# Tuning an antibody Fv against a cystatin, mutation by mutation

The target, a cystatin domain-containing protein from Durocryptodira: MSSMGGWSETLDATRKVQVIADEVKPQLEEKDKKPYPVFVAIKYRSQMVAGTNYLIKVSVSNSNDECVHLKVFQSLPHEKKGPSLTSYETGKTKNDPLEPF

The starting antibody Fv, with its heavy and light variable domains: VH: EVQLQESGPSLVKPSQTLSLTCSVTGDITDDDYWSWIRKFPGNKLEYMGYIFFAEYTDYHPSLKSRISITRDTSKNQYYLQLNSVTTEDTATYYCASQDGDVWGAGTTVTVSS VL: DIVLTQSPATLSVTPGDSVSLSCRASQSVSSNLHWYQQKSHESPRLLIKYASTLMSGIPSRFSGSGSGTDFTLSINSVETEDFGMYFCQQSLLTIKTFGGGTKLEIK

The predicted pose of the binder on its target:
Amino acid sequence: MSSMGGWSETLDATRKVQVIADEVKPQLEEKDKKPYPVFVAIKYRSQMVAGTNYLIKVSVSNSNDECVHLKVFQSLPHEKKGPSLTSYETGKTKNDPLEPF
Amino acid sequence: EVQLQESGPSLVKPSQTLSLTCSVTGDITDDDYWSWIRKFPGNKLEYMGYIFFAEYTDYHPSLKSRISITRDTSKNQYYLQLNSVTTEDTATYYCASQDGDVWGAGTTVTVSS
Amino acid sequence: DIVLTQSPATLSVTPGDSVSLSCRASQSVSSNLHWYQQKSHESPRLLIKYASTLMSGIPSRFSGSGSGTDFTLSINSVETEDFGMYFCQQSLLTIKTFGGGTKLEIK
Repeated sequence: MSSMGGWSETLDATRKVQVIADEVKPQLEEKDKKPYPVFVAIKYRSQMVAGTNYLIKVSVSNSNDECVHLKVFQSLPHEKKGPSLTSYETGKTKNDPLEPF
Repeated sequence: EVQLQESGPSLVKPSQTLSLTCSVTGDITDDDYWSWIRKFPGNKLEYMGYIFFAEYTDYHPSLKSRISITRDTSKNQYYLQLNSVTTEDTATYYCASQDGDVWGAGTTVTVSS
Repeated sequence: DIVLTQSPATLSVTPGDSVSLSCRASQSVSSNLHWYQQKSHESPRLLIKYASTLMSGIPSRFSGSGSGTDFTLSINSVETEDFGMYFCQQSLLTIKTFGGGTKLEIK
């Protein structure tokens, strides 16, 4: 397929991943037309491209099992651009697999 | 490099609250999760839950009604509180780093009258 | 909930024997399966992460294989320091689960 790297395993979120999620949160809220007052990254996968693609599982509820999956592109550092939300899936649970989309 | 040490009582009476402390020393810049795990008599391990650096927590479903994990970042301490204990809560309690590559020495807690 | 079933429960061997320990998951965990060793009076030690990645400082006689639901920890030529409990653990979900363990003991 591509000469670029494949997707990593599903990993526990880090502070870096939470920062990426927070930076694209306004983009999600605009596209999905709703606020996300609870927005905690819990799992992610990464893919080396010309930059990095991320799949991020974000918990959106304190009291139930509701998640969204984000696909985010972060360009190379020298390009000095923030991450952009490529696509997303709503209606996910903590146990739904984080599959490429 | 990170070191973890559990502390707290070794004996707790049924119906009381078990309170344990995990003290973390060393370089914590790479670790964003802190977990509590317990080992029952008979060598069964149970992952009890975790606290993420932004104070988000999640817990084992069977414990959710009576467990609390909290922290004091000024002291690098993480706390486990387990309410309404029974003799079935007798175990060795561990705290562990995010990837499970560093564990505390463990503290054995007996729940008995 | 993902249940991990380890077999055998006990494995009695002589130093120098080669052994395989099994872990079976109730549903696919892809490669999110890890192996721990716990000796008497010690904390668990991570041996293998992500099914087959040997941790730094772990002897090369340890290896892991498998994906999905069936996983194996292999020890080539068991040494006396290898006796103890071995646990598998899944990390696909945020709330991890452990297998019941295999006790590796001297024959």

The site takes in the target's Glu9 to Thr14 loop, Arg15 and Gln18 on a helix, strand residues Val40 to Lys43 and Ser59, and loop residues Lys94 and Asn95. Antibody residues are labelled heavy or light, and numbering runs sequentially along each chain. Every structure and outcome below is a computed prediction, untested at the bench.

Each round mutates the parent sequence, meaning the best design so far.

## Round 1: light Y50S

Light Y50S, in CDR-L2, is predicted to be neutral for binding. Light Tyr50 rests against target Glu9 and Leu11, whereas serine only grazes Glu9. Elsewhere, the backbone of light Leu93 gains a hydrogen bond to target Lys43, and heavy Asp32 loses its packing on target Thr14. The gain may offset the losses. The parent sequence stays.

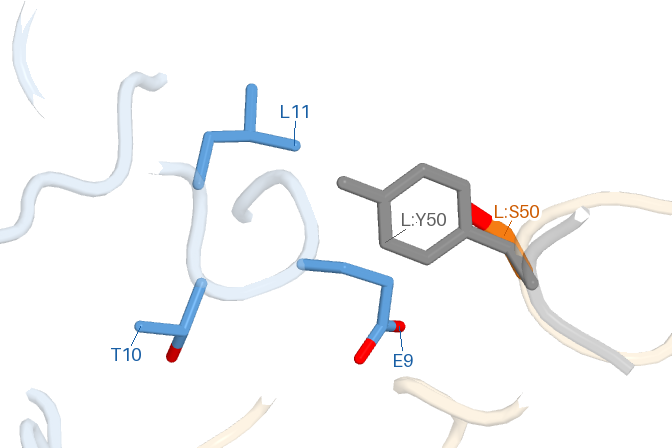
Light Y50S beside target Glu9, Thr10 and Leu11, with the old side chain in gray, the new one in orange and target residues in blue. Dashes in these pictures mark polar contacts in a single prediction; a bond that most other predictions lack is treated as absent in the text.

## Round 2: heavy Y56L

Heavy Y56L, in CDR-H2, leaves the modelled hold on the target far looser and is dropped. Heavy Tyr56 lies across target Val40, Ile42 and Ser59 and hydrogen bonds to Lys94. Leucine is hydrophobic but has neither the broad ring nor the hydroxyl. Losing them is a likely cause, though the variant cannot be placed reliably.

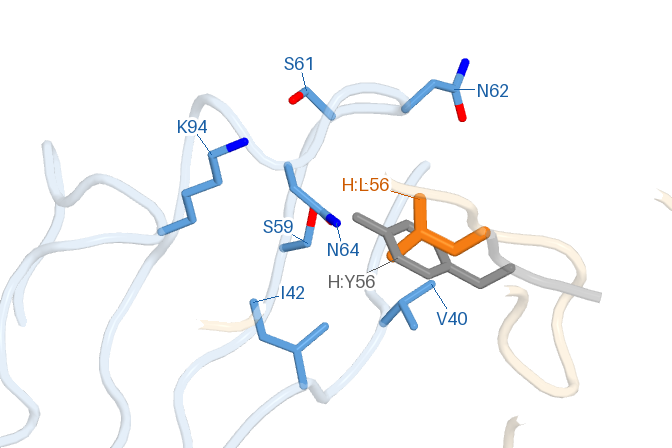
Heavy Y56L among target residues including Val40, Ile42, Ser59 and Lys94.

## Round 3: heavy Y56K and light L93E

With heavy Y56K and light L93E, the complex is expected to weaken sharply, so neither is kept. The new geometry is uncertain. Lysine would replace the ring over target Val40 and Ile42 and bring a like charge toward Lys94. Glutamate would put a charge in CDR-L3, where light Leu93 leans on target Asn95. Either could contribute.

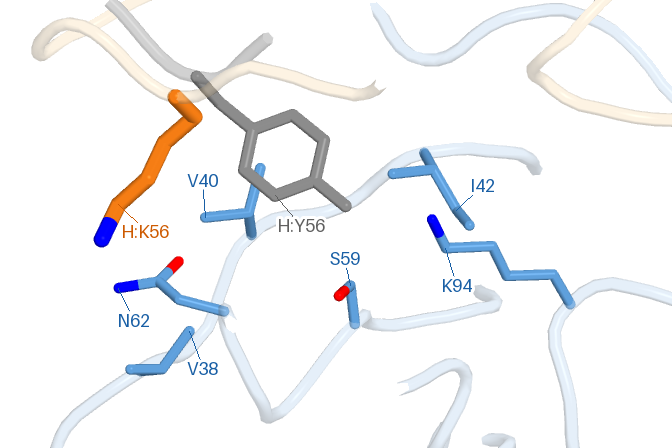
Heavy Y56K among target residues including Val40, Ile42, Ser59 and Lys94.

## Round 4: heavy Q98G and light K96R

For heavy Q98G with light K96R, the computed verdict is neutral. Glycine gives up the hydrogen bond from heavy Gln98, in CDR-H3, to the backbone of target Ala13. In CDR-L3, arginine behaves like lysine, forming a salt bridge with target Asp12 while sitting near the like charge of Lys43. The lost bond may be dispensable, or arginine may compensate. The parent sequence stands.

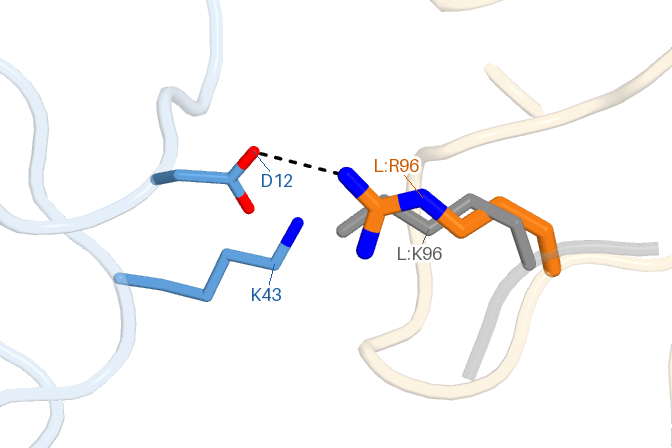
Light K96R beside target Asp12 and Lys43.

## Round 5: light Y50G and light L92D

Light Y50G and light L92D make the predicted grip much looser and are discarded. No dependable pose emerges. Glycine removes the ring from target Glu9 and Leu11, but serine does that without penalty. Suspicion therefore falls on glycine's flexibility, or on the new charge where light Leu92 of CDR-L3 brushes target Lys43.

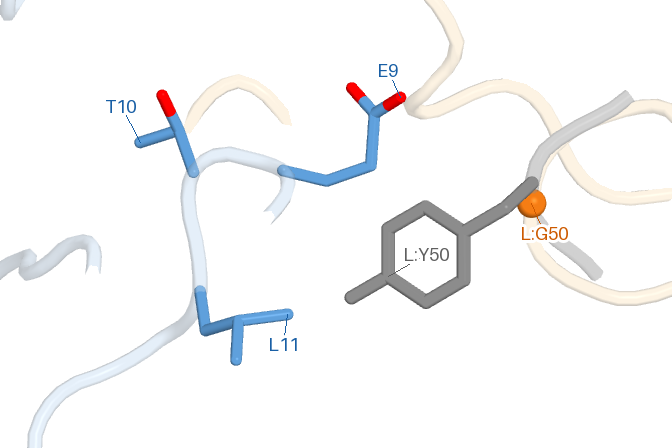
Light Y50G, laid onto the parent's pose, beside target Glu9, Thr10 and Leu11.

## Round 6: heavy D32S

Owing to heavy D32S, the modelled complex weakens, and aspartate stays. In CDR-H1, heavy Asp32 nestles against target Thr14 and Arg15, engaging the arginine through both a salt bridge and a hydrogen bond to its backbone. Serine makes no lasting contact, probably because it is shorter and uncharged.

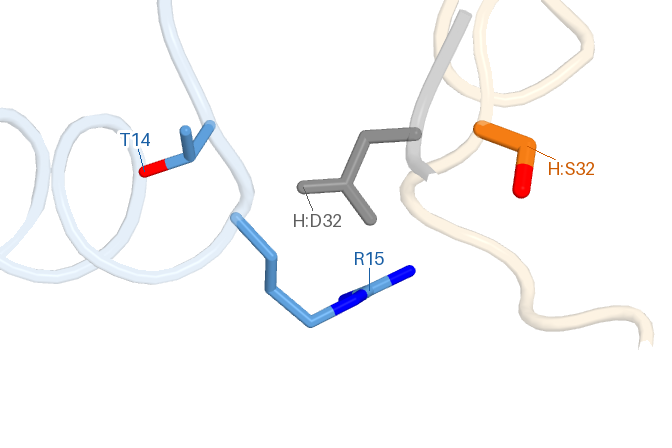
Heavy D32S beside target Thr14 and Arg15.

## Round 7: light K96Y

Light K96Y is predicted to be strongly destabilizing for binding and is set aside. Its pose is unresolved, but tyrosine cannot reproduce the salt bridge from light Lys96 to target Asp12. Since arginine is tolerated in round 4, positive charge seems valuable here, even with target Lys43 nearby. The ring's bulk may also interfere.

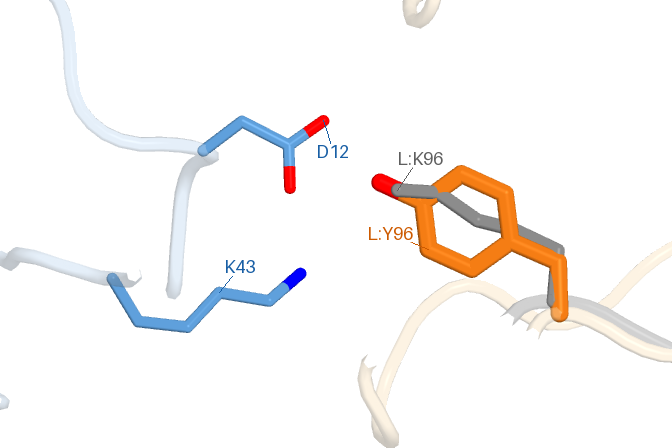
Light K96Y, overlaid on the parent's pose, with target Asp12 and Lys43.

## Round 8: heavy D32I and heavy Q98N

Heavy D32I with heavy Q98N greatly loosens the computed hold, and both are dropped. Isoleucine cannot pair with target Arg15 as aspartate does, and asparagine may be too short for glutamine's bond to the backbone of target Ala13. Round 6 makes the lost aspartate a suspect, but there is no trustworthy structure to confirm it.

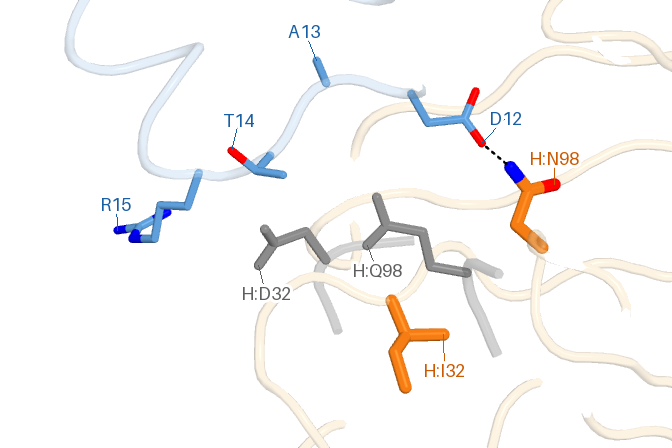
Heavy D32I and heavy Q98N along target Asp12, Ala13, Thr14 and Arg15.

## Round 9: heavy F53A and heavy D58T

With heavy F53A and heavy D58T, both in CDR-H2, the predicted complex weakens, so the parent sequence remains. Alanine removes the ring lying against target Arg15 and Gln18, and threonine removes the charge paired with target Lys94. The variant's placement is unclear, and the two effects cannot be separated.

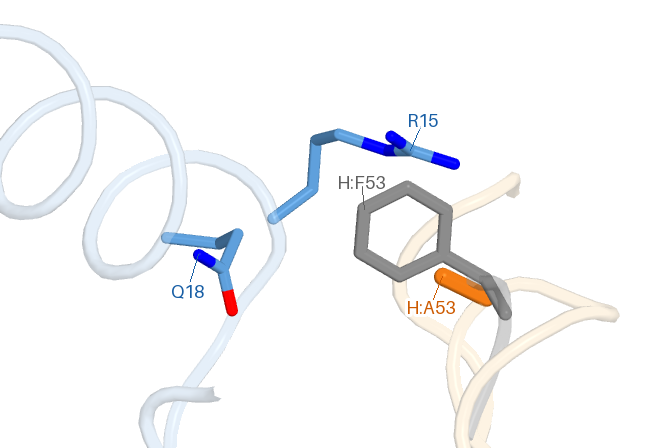
Heavy F53A beside target Arg15 and Gln18.

## Round 10: heavy F53P

Heavy F53P is computed to be highly destabilizing for binding and goes no further. Proline takes away the flat face that heavy Phe53 offers target Arg15 and Gln18. It also constrains the backbone, which could displace neighbouring heavy Phe52 and Tyr56, although no reliable pose shows this.

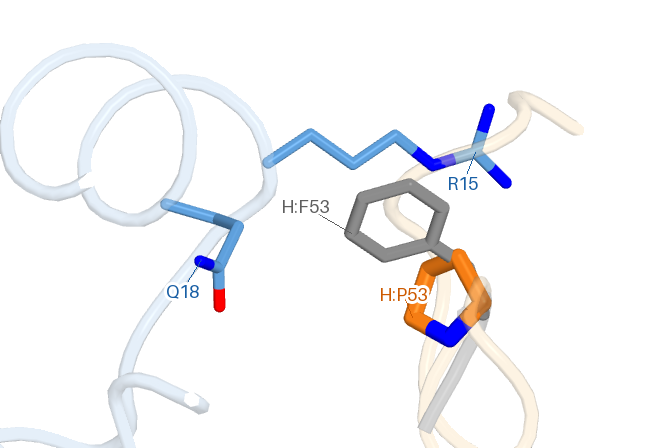
Heavy F53P, laid onto the parent's pose, with target Arg15 and Gln18.

## Round 11: light Y50F

Light Y50F leaves the predicted hold tighter and enters the parent sequence. Phenylalanine sits against target Glu9 and Leu11 just as tyrosine does, so the contacts do not explain the gain. Perhaps a ring without a hydroxyl is easier to bury beside the leucine.

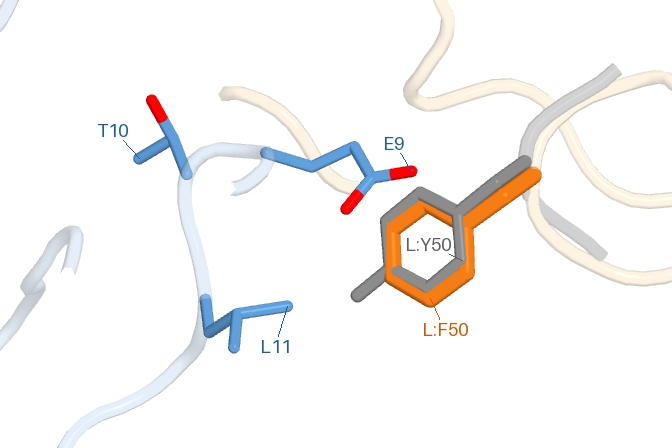
Light Y50F beside target Glu9, Thr10 and Leu11.

## Round 12: heavy Q98F

Owing to heavy Q98F, the complex is expected to weaken greatly, and glutamine is retained. Phenylalanine's side chain cannot hydrogen bond to the backbone of target Ala13, but the glycine variant in round 4 also lacks that bond and holds level. Crowding by the ring is a likelier cause, though the geometry is uncertain.

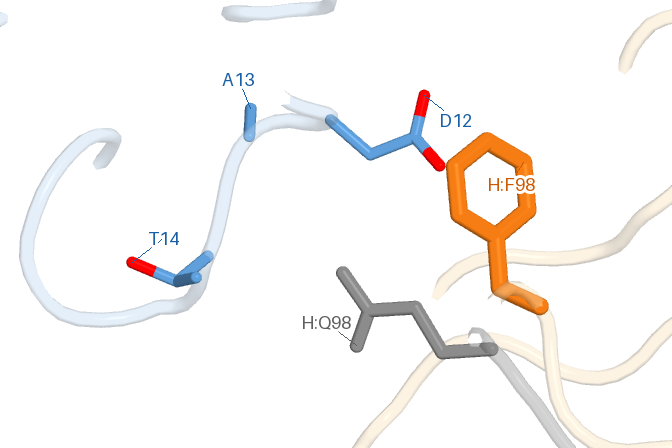
Heavy Q98F, overlaid on the parent's pose, with target Asp12, Ala13 and Thr14.

## Round 13: heavy D32T and light F50D

For heavy D32T with light F50D, the predicted verdict is strongly destabilizing, and neither carries forward. The variant finds no convincing pose. Threonine would forfeit the salt bridge to target Arg15, while aspartate would trade the ring on target Leu11 for a negative charge near Glu9. Both are plausible liabilities.

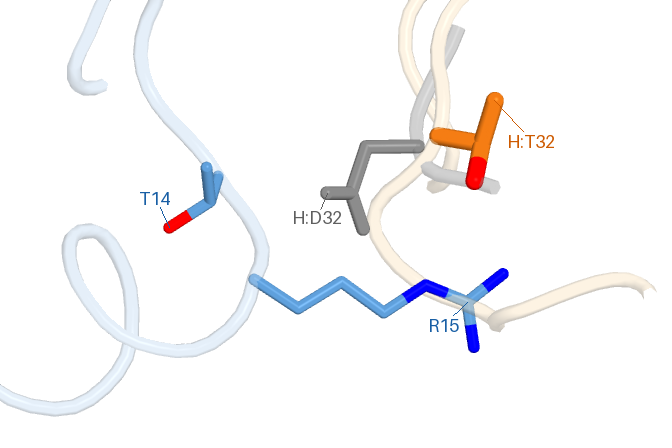
Heavy D32T, laid onto the parent's pose, beside target Thr14 and Arg15.

## Round 14: light N32R

Light N32R, in CDR-L1, makes the modelled grip far looser and is discarded. Light Asn32 hydrogen bonds to the backbone of target Thr10. Arginine cannot be positioned with confidence, but it may be too long for that close approach, and its charge may be unwelcome near target Lys43.

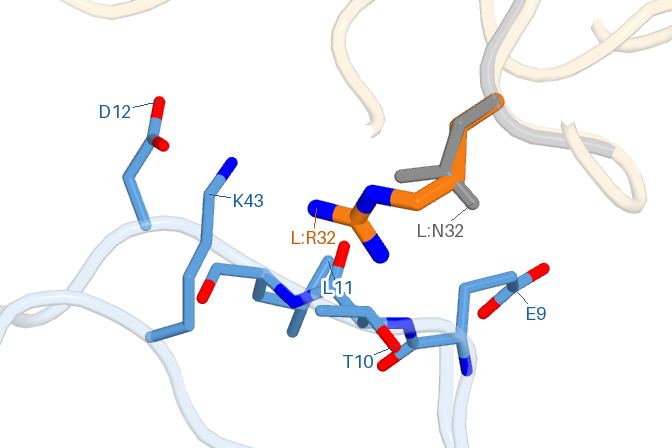
Light N32R, overlaid on the parent's pose, with target Glu9 to Asp12 and Lys43.

## Round 15: heavy Y33Q

With heavy Y33Q, in CDR-H1, the computed complex strengthens, giving a new parent sequence. In the outgoing parent, heavy Tyr33 presses against target Asp12 and hydrogen bonds to it. Glutamine bonds to the backbone of target Ala13 instead.

The surroundings adjust too. Heavy Asp31 gains a hydrogen bond to the backbone of target Arg15, while heavy Asp32 loses that bond and its packing on target Thr14 and Arg15. Heavy Phe52 settles onto target Ile42, and heavy Asp58 onto target Lys94. A slimmer, flexible amide may let the heavy loops seat better.

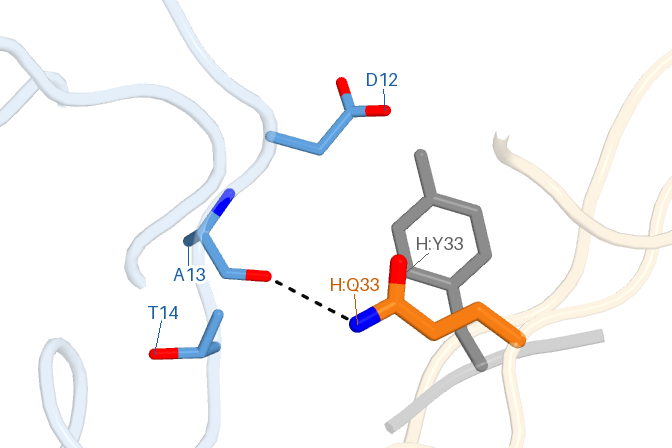
Heavy Y33Q beside target Asp12, Ala13 and Thr14.

## Round 16: heavy D101E and light F50Y

Heavy D101E with light F50Y is predicted to destabilize binding severely, and both are dropped. The contacts offer no explanation: neither acid at heavy 101, in CDR-H3, steadily touches the target, and both rings at light 50 meet target Glu9 and Leu11. Reversing round 11 probably costs something, and glutamate might disturb CDR-H3 indirectly.

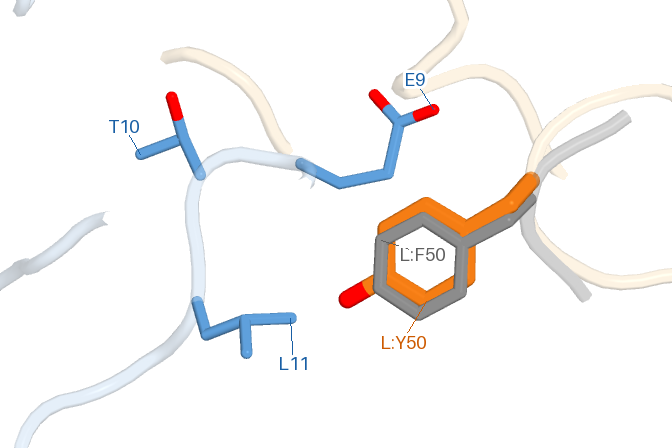
Light F50Y beside target Glu9, Thr10 and Leu11.

## Round 17: heavy D31Y and light L92I

Heavy D31Y and light L92I tighten the predicted hold, and both are kept. Light Leu92 only skims target Thr10 and Lys43, whereas isoleucine, branched nearer the backbone, packs against Thr10.

Heavy Asp31 rests on target Thr14 and bonds to the Arg15 backbone, while tyrosine merely brushes Arg15. Heavy Asp32 now recovers that backbone bond and its packing on both residues. Meanwhile, heavy Phe52 loses its packing on target Ile42, as does heavy Asp58 on target Lys94. The closer fit at light 92 or the restored role of heavy Asp32 could explain the gain, but neither mutation is tried alone.

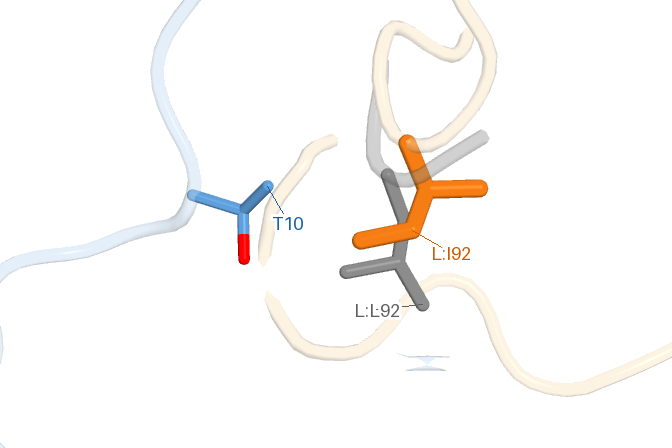
Light L92I beside target Thr10.

## The final design

The best design comes from round 17 and carries heavy D31Y, heavy Y33Q, light Y50F and light L92I. It is predicted to bind far better than the start, with a confidently modelled interface.

Its sequence: VH: EVQLQESGPSLVKPSQTLSLTCSVTGDITDYDQWSWIRKFPGNKLEYMGYIFFAEYTDYHPSLKSRISITRDTSKNQYYLQLNSVTTEDTATYYCASQDGDVWGAGTTVTVSS VL: DIVLTQSPATLSVTPGDSVSLSCRASQSVSSNLHWYQQKSHESPRLLIKFASTLMSGIPSRFSGSGSGTDFTLSINSVETEDFGMYFCQQSILTIKTFGGGTKLEIK

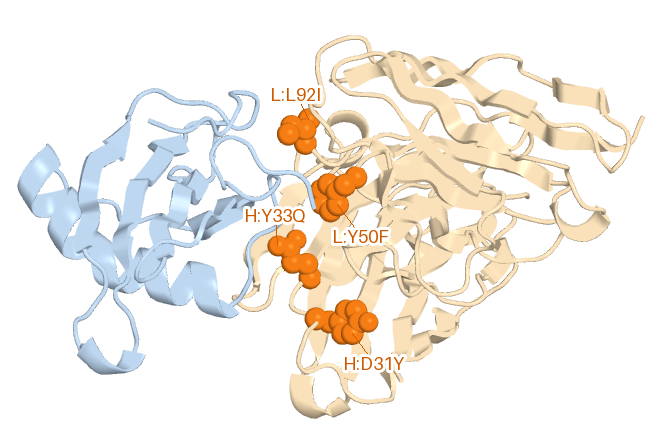
The whole final complex, with the target in pale blue, the antibody in pale orange and side chains that differ from the start as orange spheres.

## What this target wants from a binder

The predictions favor matched charges: aspartate at heavy 32 for target Arg15, and lysine or perhaps arginine at light 96 for target Asp12. Heavy Asp58 pairs with target Lys94, though its contribution is never isolated.

They also favor aromatic packing. Heavy Tyr56 covers target Val40 and Ile42 while bonding to Lys94, heavy Phe53 meets target Arg15, and heavy Phe52, never varied, lies against target Ala13, Thr14, Gln18 and Val40. At light 50, facing target Glu9 and Leu11, phenylalanine fares best.

Along the target's Thr10 to Ala13 stretch, the models prefer moderately sized side chains: amides at light 32 and heavy 33 that bond to the backbone, and possibly isoleucine at light 92, which arrives together with heavy Tyr31.

The predictions argue against removing the salt bridges, replacing the CDR-H2 rings, or putting bulky residues at light 32 or heavy 98. New acids at light 50, 92 and 93, and glutamate at heavy 101, also deserve caution, though each appears only alongside another mutation.